Scientist: The target is a YopX family protein from Mammaliicoccus sciuri: MKNYKAFLRDWNKTVDVAEINFYDQTITWIDYDVWTKEHVKEIESFDDVEIMEPTGLMDNNDKYIYTKDIALDLFSNEYGEIVYKEGAYYLKVGEWYELLSDVNHSIKVHGNIFENKDLLGGR

The starting nanobody, numbered sequentially along its chain, is: QVQLVESGGGLVQAGDSLRLSCAASGRPIDTYRMGWFRQALGKEREFVAVISWNGGSTYYTDSVKGRFTISRDNAKNTVYLQMNSLKPEDTAVYYCARVLLSVPPESITVSDAHYWGQGTQVTVSS

Co-folded model of the target and the binder:
Amino acid sequence: MKNYKAFLRDWNKTVDVAEINFYDQTITWIDYDVWTKEHVKEIESFDDVEIMEPTGLMDNNDKYIYTKDIALDLFSNEYGEIVYKEGAYYLKVGEWYELLSDVNHSIKVHGNIFENKDLLGGR
Amino acid sequence: QVQLVESGGGLVQAGDSLRLSCAASGRPIDTYRMGWFRQALGKEREFVAVISWNGGSTYYTDSVKGRFTISRDNAKNTVYLQMNSLKPEDTAVYYCARVLLSVPPESITVSDAHYWGQGTQVTVSS
Repeated sequence: MKNYKAFLRDWNKTVDVAEINFYDQTITWIDYDVWTKEHVKEIESFDDVEIMEPTGLMDNNDKYIYTKDIALDLFSNEYGEIVYKEGAYYLKVGEWYELLSDVNHSIKVHGNIFENKDLLGGR
Repeated sequence: QVQLVESGGGLVQAGDSLRLSCAASGRPIDTYRMGWFRQALGKEREFVAVISWNGGSTYYTDSVKGRFTISRDNAKNTVYLQMNSLKPEDTAVYYCARVLLSVPPESITVSDAHYWGQGTQVTVSS
């Protein structure tokens, strides 16, 4: 089963989502306290996070691909963003869109638009 | 969304005691590891003390061990720092912050902490 991810703006970090509560508009994620050796369930408001949707596809390294990921196209050596558009997932490189299911095995996820925005602006 | 406000600072003489409070609002902090840091004039902010989310574990920088006690009251959404036997070198602005759970307490640095309050000044005269 593929989980959602979320970018936590307050911590500048991406985590795996444990629960989504649409009524309360919250997510939960599981942190681990290396001092006390305990798992801690943390709750975040939708207003404080950026949710990253699973695409159901893996990249060239068998890493699952999420919306808002940044991926390197291995043939062009250009970076693109994973977007949802008109019922499907795409790699968006500048003005160009490639259907993700056509190219997923020839790309590598290198980050996401929240932590690695510089990749899209330069080579 | 969590906001932290420190209070309880002041001007005291060496050997005196002070109790600092860190009041949290916006969200409960009862799952947070919480810490105190301080910054003396002209120096880098440094770690002072940390307390686990349930209050069961504490850790202190060497210069304050035996003199300072960190505690928490999760029902009041508040963290405390009891400072006894104060010395002039304890003079600083004191800050509370949430500390990452992924770092062991002996390795905590300023970069492992978030949600900084505005601080409260403690001045200890000789």

Colleague: All structures and binding effects here are computed predictions, not laboratory measurements.

Scientist: Binder Asp112, in CDR3, grazes target Trp11. Verdict on D112N?

Colleague: Predicted neutral. Asn112 makes no steady contact, so this charge seems dispensable. Binder Trp53 also stops packing against target Glu38. The starting design remains the current lead.

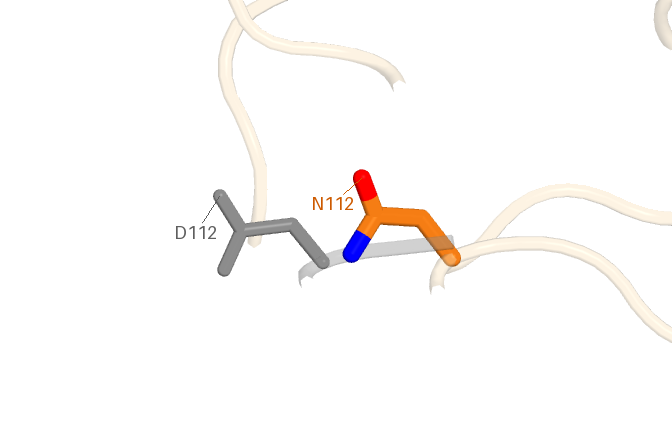
D112N, with no target residue near enough to draw; close-ups show old side chains gray, new ones orange and target residues blue. In every panel, a dashed line is a polar contact in that particular model; the text goes by what most predictions agree on, which may be fewer bonds.

Scientist: Binder Ile51 in CDR2 brushes target Trp35, and Val103 in CDR3 brushes target Val34. Does I51V/V103I undermine the current lead?

Colleague: No, it keeps pace in the predictions. Both contacts stay marginal, so a carbon more or less probably matters little. We leave both changes out.

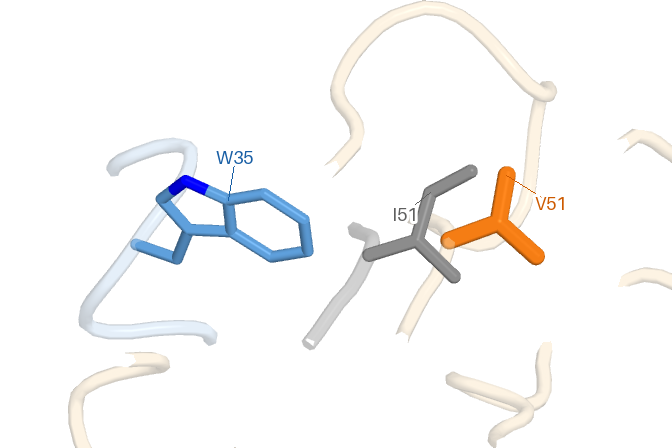
I51V beside target Trp35.

Scientist: Binder Thr58, in CDR2, only skims target Trp35. Would T58D bind weaker or stronger?

Colleague: Probably neither; predicted binding is roughly equal. Aspartate skims the ring too, apparently too peripheral for its charge to count. The current lead stands.

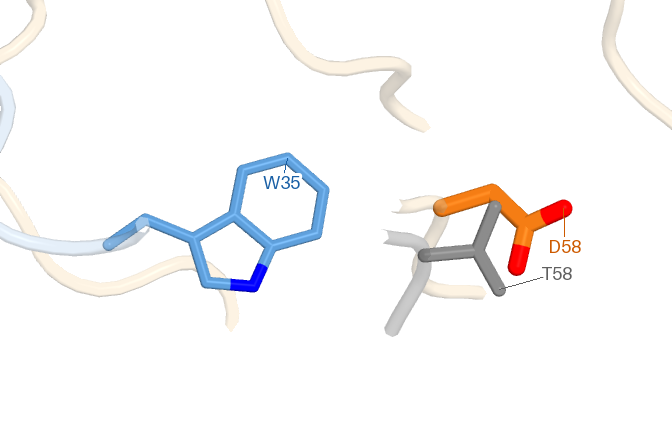
T58D beside target Trp35.

Scientist: In CDR1, binder Thr31 rests against target Val40 and hydrogen-bonds to Glu42. Binder Ser52 lies against target Trp35. T31I/S52G: keep or toss?

Colleague: Toss; predicted binding worsens. Ile31 packs against Val40 and Glu42 but has no hydroxyl to bond with, while Gly52 hardly reaches Trp35. Either loss could be responsible.

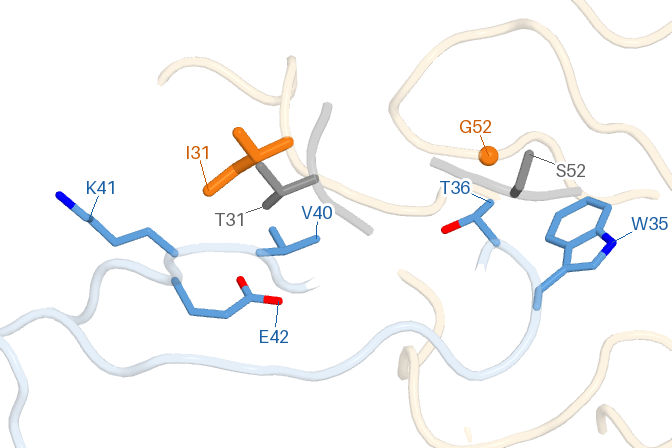
T31I/S52G with target Trp35, Val40 and Glu42.

Scientist: Binder Tyr32 grazes target Glu42, while binder Tyr115, in CDR3, packs against and hydrogen-bonds to target Asp10. Should I prioritize Y32F/Y115S?

Colleague: No particular reason; predicted binding is unchanged, so we pass. Phe32 still grazes Glu42, and Ser115 has no stable contact. New packing, binder Gln1 on target Asp48 and binder Trp53 on target Val40, may compensate.

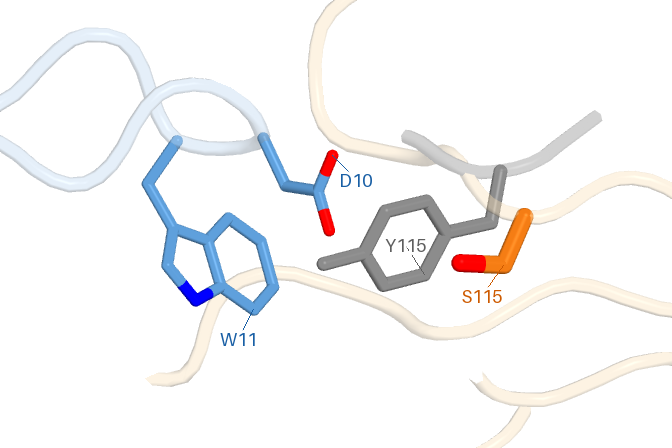
Y115S near target Asp10 and Trp11.

Scientist: Binder Pro105, in CDR3, sits against target Trp35. Verdict on P105G?

Colleague: Strongly detrimental, by prediction, with no reliable binding arrangement emerging. Glycine removes a ring that packs well on aromatics and frees the backbone, so it may cost both contact and loop shape. Proline stays.

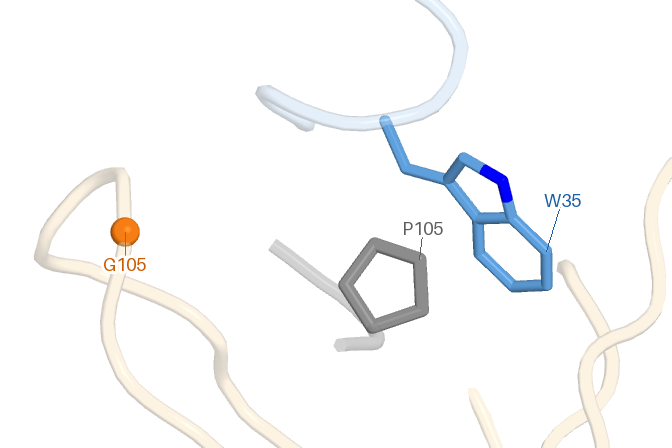
P105G laid onto the earlier design's pose, beside target Trp35.

Scientist: Binder Asn54 in CDR2 brushes target Glu38, and His114 in CDR3 leans on target Trp11. Does N54D/H114A undermine the current lead?

Colleague: No, it is predicted to keep pace, and isn't adopted. Ala114 still packs against Trp11. Asp54 puts like charges together at Glu38, perhaps offset by new hydrogen bonds from binder Tyr32 to target Ile43's backbone and binder Tyr115 to target Glu44.

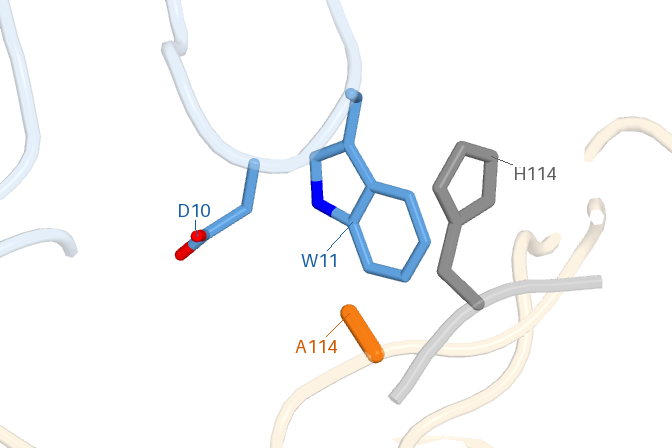
H114A with target Asp10 and Trp11.

Scientist: Binder Pro104 lightly touches target Val34, next to Pro105 on target Trp35. Would P104L/P105F bind weaker or stronger?

Colleague: Much weaker, most likely, and the modelled placement is uncertain. Both prolines stay. Given P105G, I suspect losing Pro105, though this pair can't isolate it.

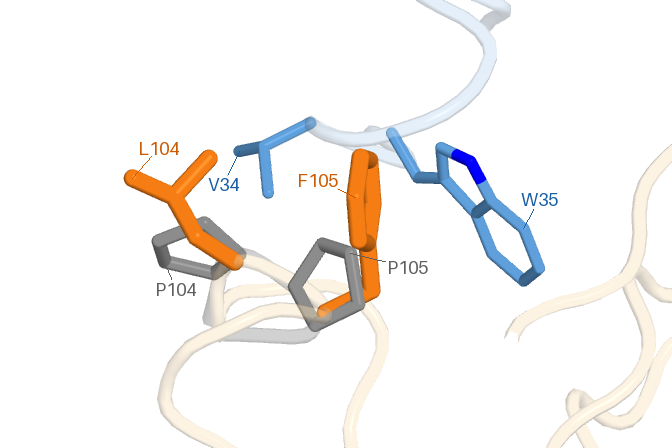
P104L/P105F with target Val34 and Trp35.

Scientist: In CDR3, binder Leu100 packs against target Trp11. Leu101 contacts target Asp31, Tyr32, Asp33 and Val40, and forms a backbone-to-backbone hydrogen bond with Val34. L100P/L101P: keep or toss?

Colleague: Toss; predicted binding worsens sharply, leaving no dependable pose. Proline lacks a backbone NH and leucine's reach, so at 101 it could disrupt both the bond and the broad packing.

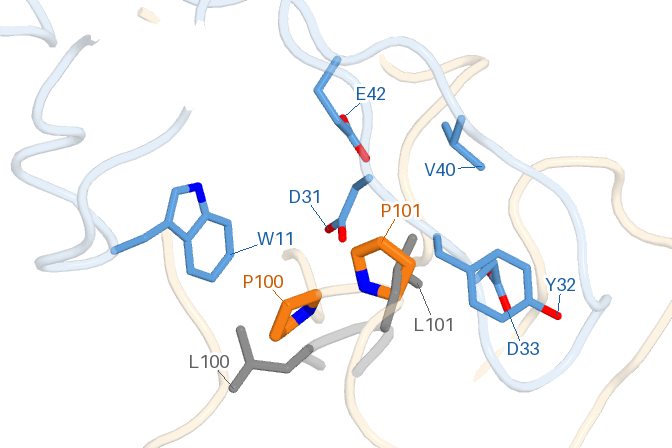
L100P/L101P with target Trp11, Asp31, Tyr32, Asp33 and Val40.

Scientist: Back to binder Thr58, at the fringe of target Trp35. Should I prioritize T58S?

Colleague: No particular reason; expected binding is unchanged. Serine grazes the ring as aspartate does, suggesting a tolerant position. We retain threonine.

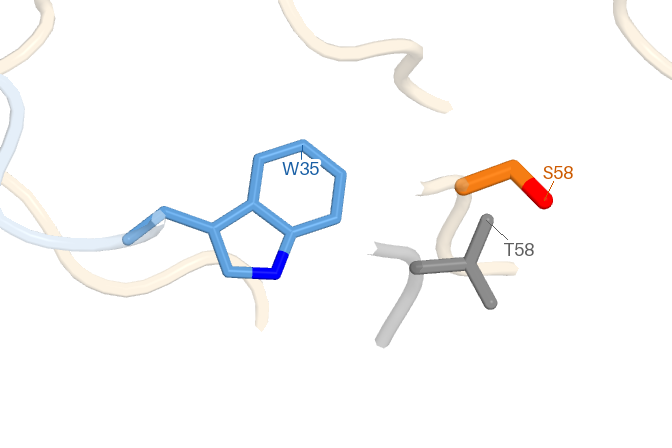
T58S beside target Trp35.

Scientist: Binder Ser52 and Tyr59, both in CDR2, pack against target Trp35. Verdict on S52E/Y59R?

Colleague: Predicted to be very detrimental, with no credible pose, so it is dropped. Two long, charged side chains probably fit poorly where a small residue and an aromatic ring cradle the tryptophan.

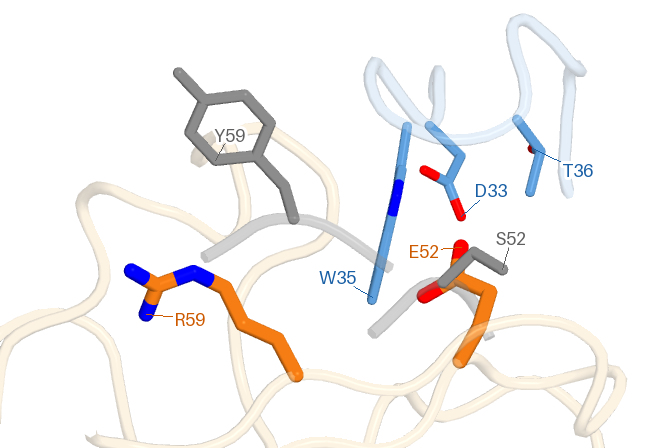
S52E/Y59R with target Asp33, Trp35 and Thr36.

Scientist: Binder Arg33, in CDR1, forms a salt bridge with target Asp33 and lies against Trp35. Binder Asp112 grazes target Trp11. Does R33I/D112E undermine the current lead?

Colleague: Yes, severely in the predictions, which settle on no trustworthy arrangement. We discard it. Position 112 tolerates asparagine, so the likelier cause is isoleucine's inability to pair with the target's aspartate.

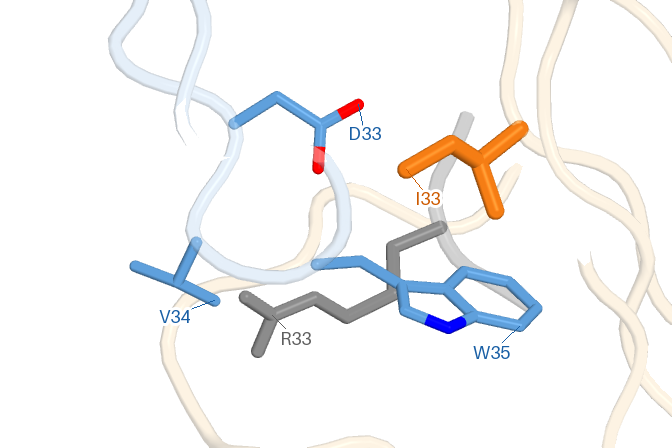
R33I with target Asp33, Val34 and Trp35.

Scientist: Binder Ser102 skims target Tyr32 and Val34, and binder Pro104 skims that valine too. Would S102N/P104F bind weaker or stronger?

Colleague: Probably neither; the predictions are roughly equal, so the current lead stays. Asn102 remains marginal, while Phe104 packs against Val34. Position 104 apparently accepts bulk, which strengthens the suspicion that Pro105 is the proline that matters.

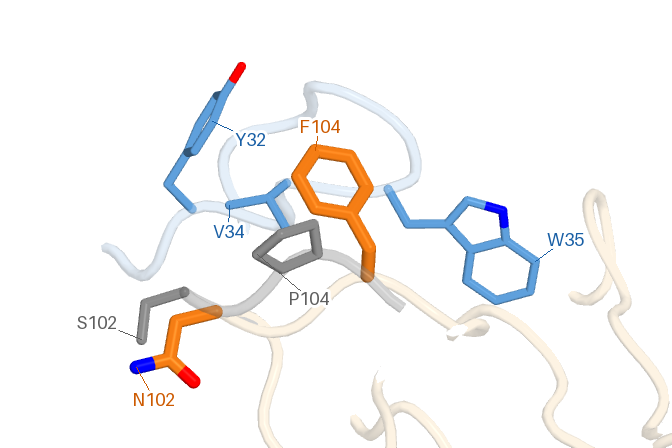
S102N/P104F with target Tyr32, Val34 and Trp35.

Scientist: Binder Leu100 and His114 both rest against target Trp11. L100P/H114R: keep or toss?

Colleague: Keep; predicted binding improves, making this the current lead. Both new residues pack against Trp11, Arg114 hydrogen-bonds to target Asp10's backbone, and binder Trp53 gains packing on target Val40. Arginine's reach and proline's rigidity may both help, but this step can't separate them. It does point to Leu101 as the costly loss in L100P/L101P.

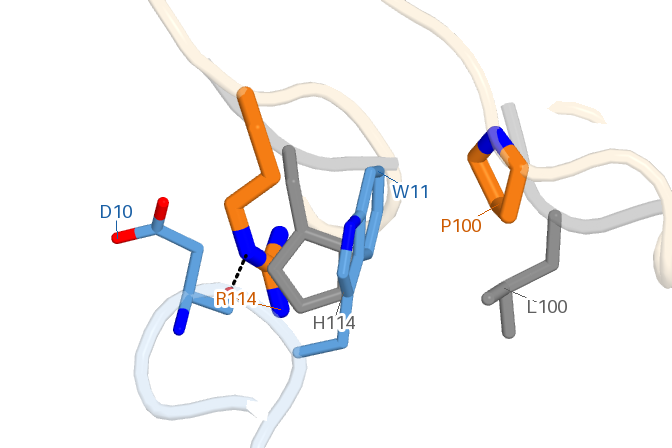
L100P/H114R with target Asp10 and Trp11.

Scientist: In the current lead, binder Arg27 of CDR1 hydrogen-bonds to target Ile43's backbone and forms a salt bridge with Asp48. Should I prioritize R27I?

Colleague: Yes; predicted binding rises, and R27I joins the current lead. Ile27 only brushes target Thr26, Ile43 and Ser45. However, binder Tyr32 now packs against Ile43 and bonds to its backbone, and framework Gln1 gains a backbone hydrogen bond with Ser45. Removing the long arginine plausibly lets those residues settle against the target's strand.

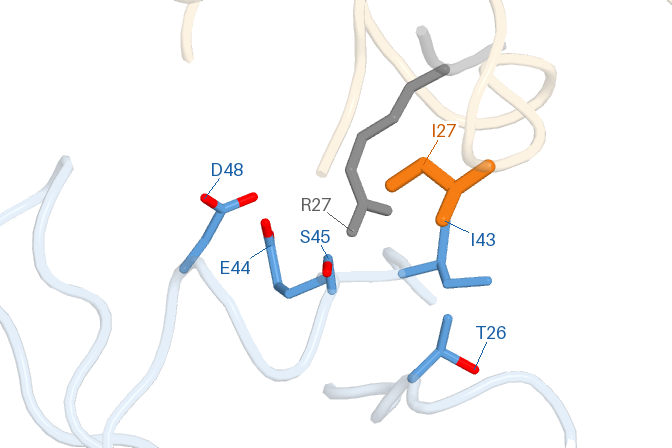
R27I with target Thr26, Ile43, Ser45 and Asp48.

Scientist: Binder Tyr115 now hydrogen-bonds to target Asp10, Glu44 and Asp48. Verdict on Y115N?

Colleague: Predicted neutral, so tyrosine stays. Asn115 merely grazes Asp10, and binder Gln1 gains packing on Asp48. The contacts don't readily explain such tolerance, though it echoes the serine variant.

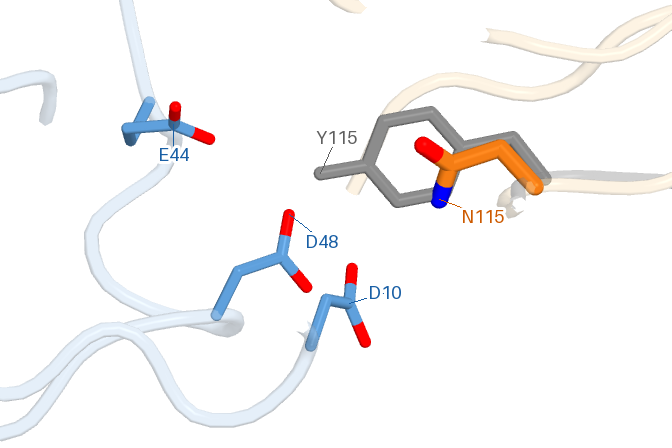
Y115N with target Asp10, Glu44 and Asp48.

Scientist: Binder Thr31 rests on target Val40, while binder Tyr32 packs against target Ile43 and bonds to its backbone. Does T31V/Y32S undermine the current lead?

Colleague: Yes, predicted binding falls. Val31 packs against target Lys41, Glu42 and Ile43, but Ser32 has no lasting contact, and binder Gln1 loses its bond to target Ser45. Serine is probably too short to replace tyrosine, although valine may share the blame. We reject the pair.

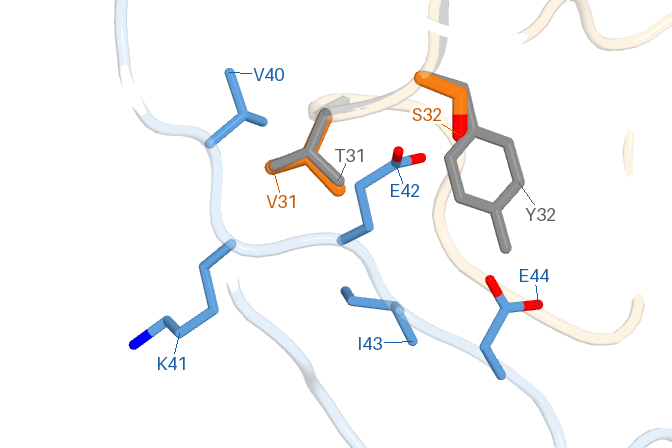
T31V/Y32S with target Val40, Lys41, Glu42 and Ile43.

Scientist: Which design is best overall?

Colleague: The one carrying R27I/L100P/H114R, with a confidently modelled interface and far better predicted binding than the start: QVQLVESGGGLVQAGDSLRLSCAASGIPIDTYRMGWFRQALGKEREFVAVISWNGGSTYYTDSVKGRFTISRDNAKNTVYLQMNSLKPEDTAVYYCARVPLSVPPESITVSDARYWGQGTQVTVSS

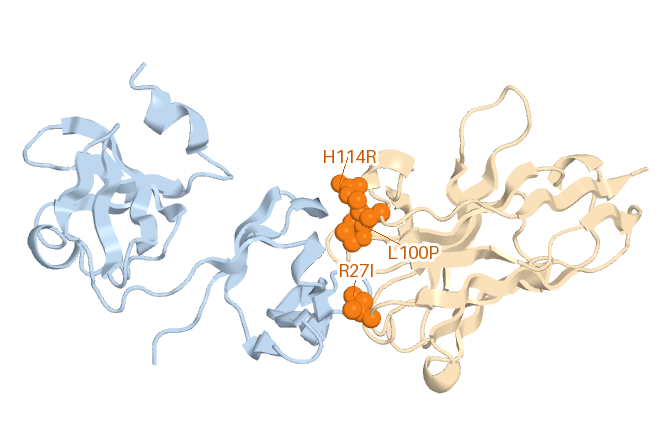
The final complex, with the target pale blue, the binder pale orange and changed side chains as orange spheres.

Scientist: What does this target want from a binder?

Colleague: The predictions favor enclosing target Trp35 with binder Arg33, Val50, Ser52, Ser57, Tyr59 and Pro105, with the arginine also pairing with target Asp33. They favor a leucine at binder 101, spanning target Asp31 to Asp33 and Val40 while bonding to Val34's backbone.

Around target Trp11, they favor Pro100 with Arg114, alongside binder Arg98, whose salt bridges to target Glu42 and Glu44 go untested. Along the target's Val40 to Ser45 strand, they favor threonine at binder 31, tyrosine at 32 and isoleucine over arginine at 27.

Binder positions 58, 112 and 115 look tolerant. Avoid replacing Pro105 and, judging from paired changes, avoid proline at 101, losing the charge at 33, or charging 52 and 59 together.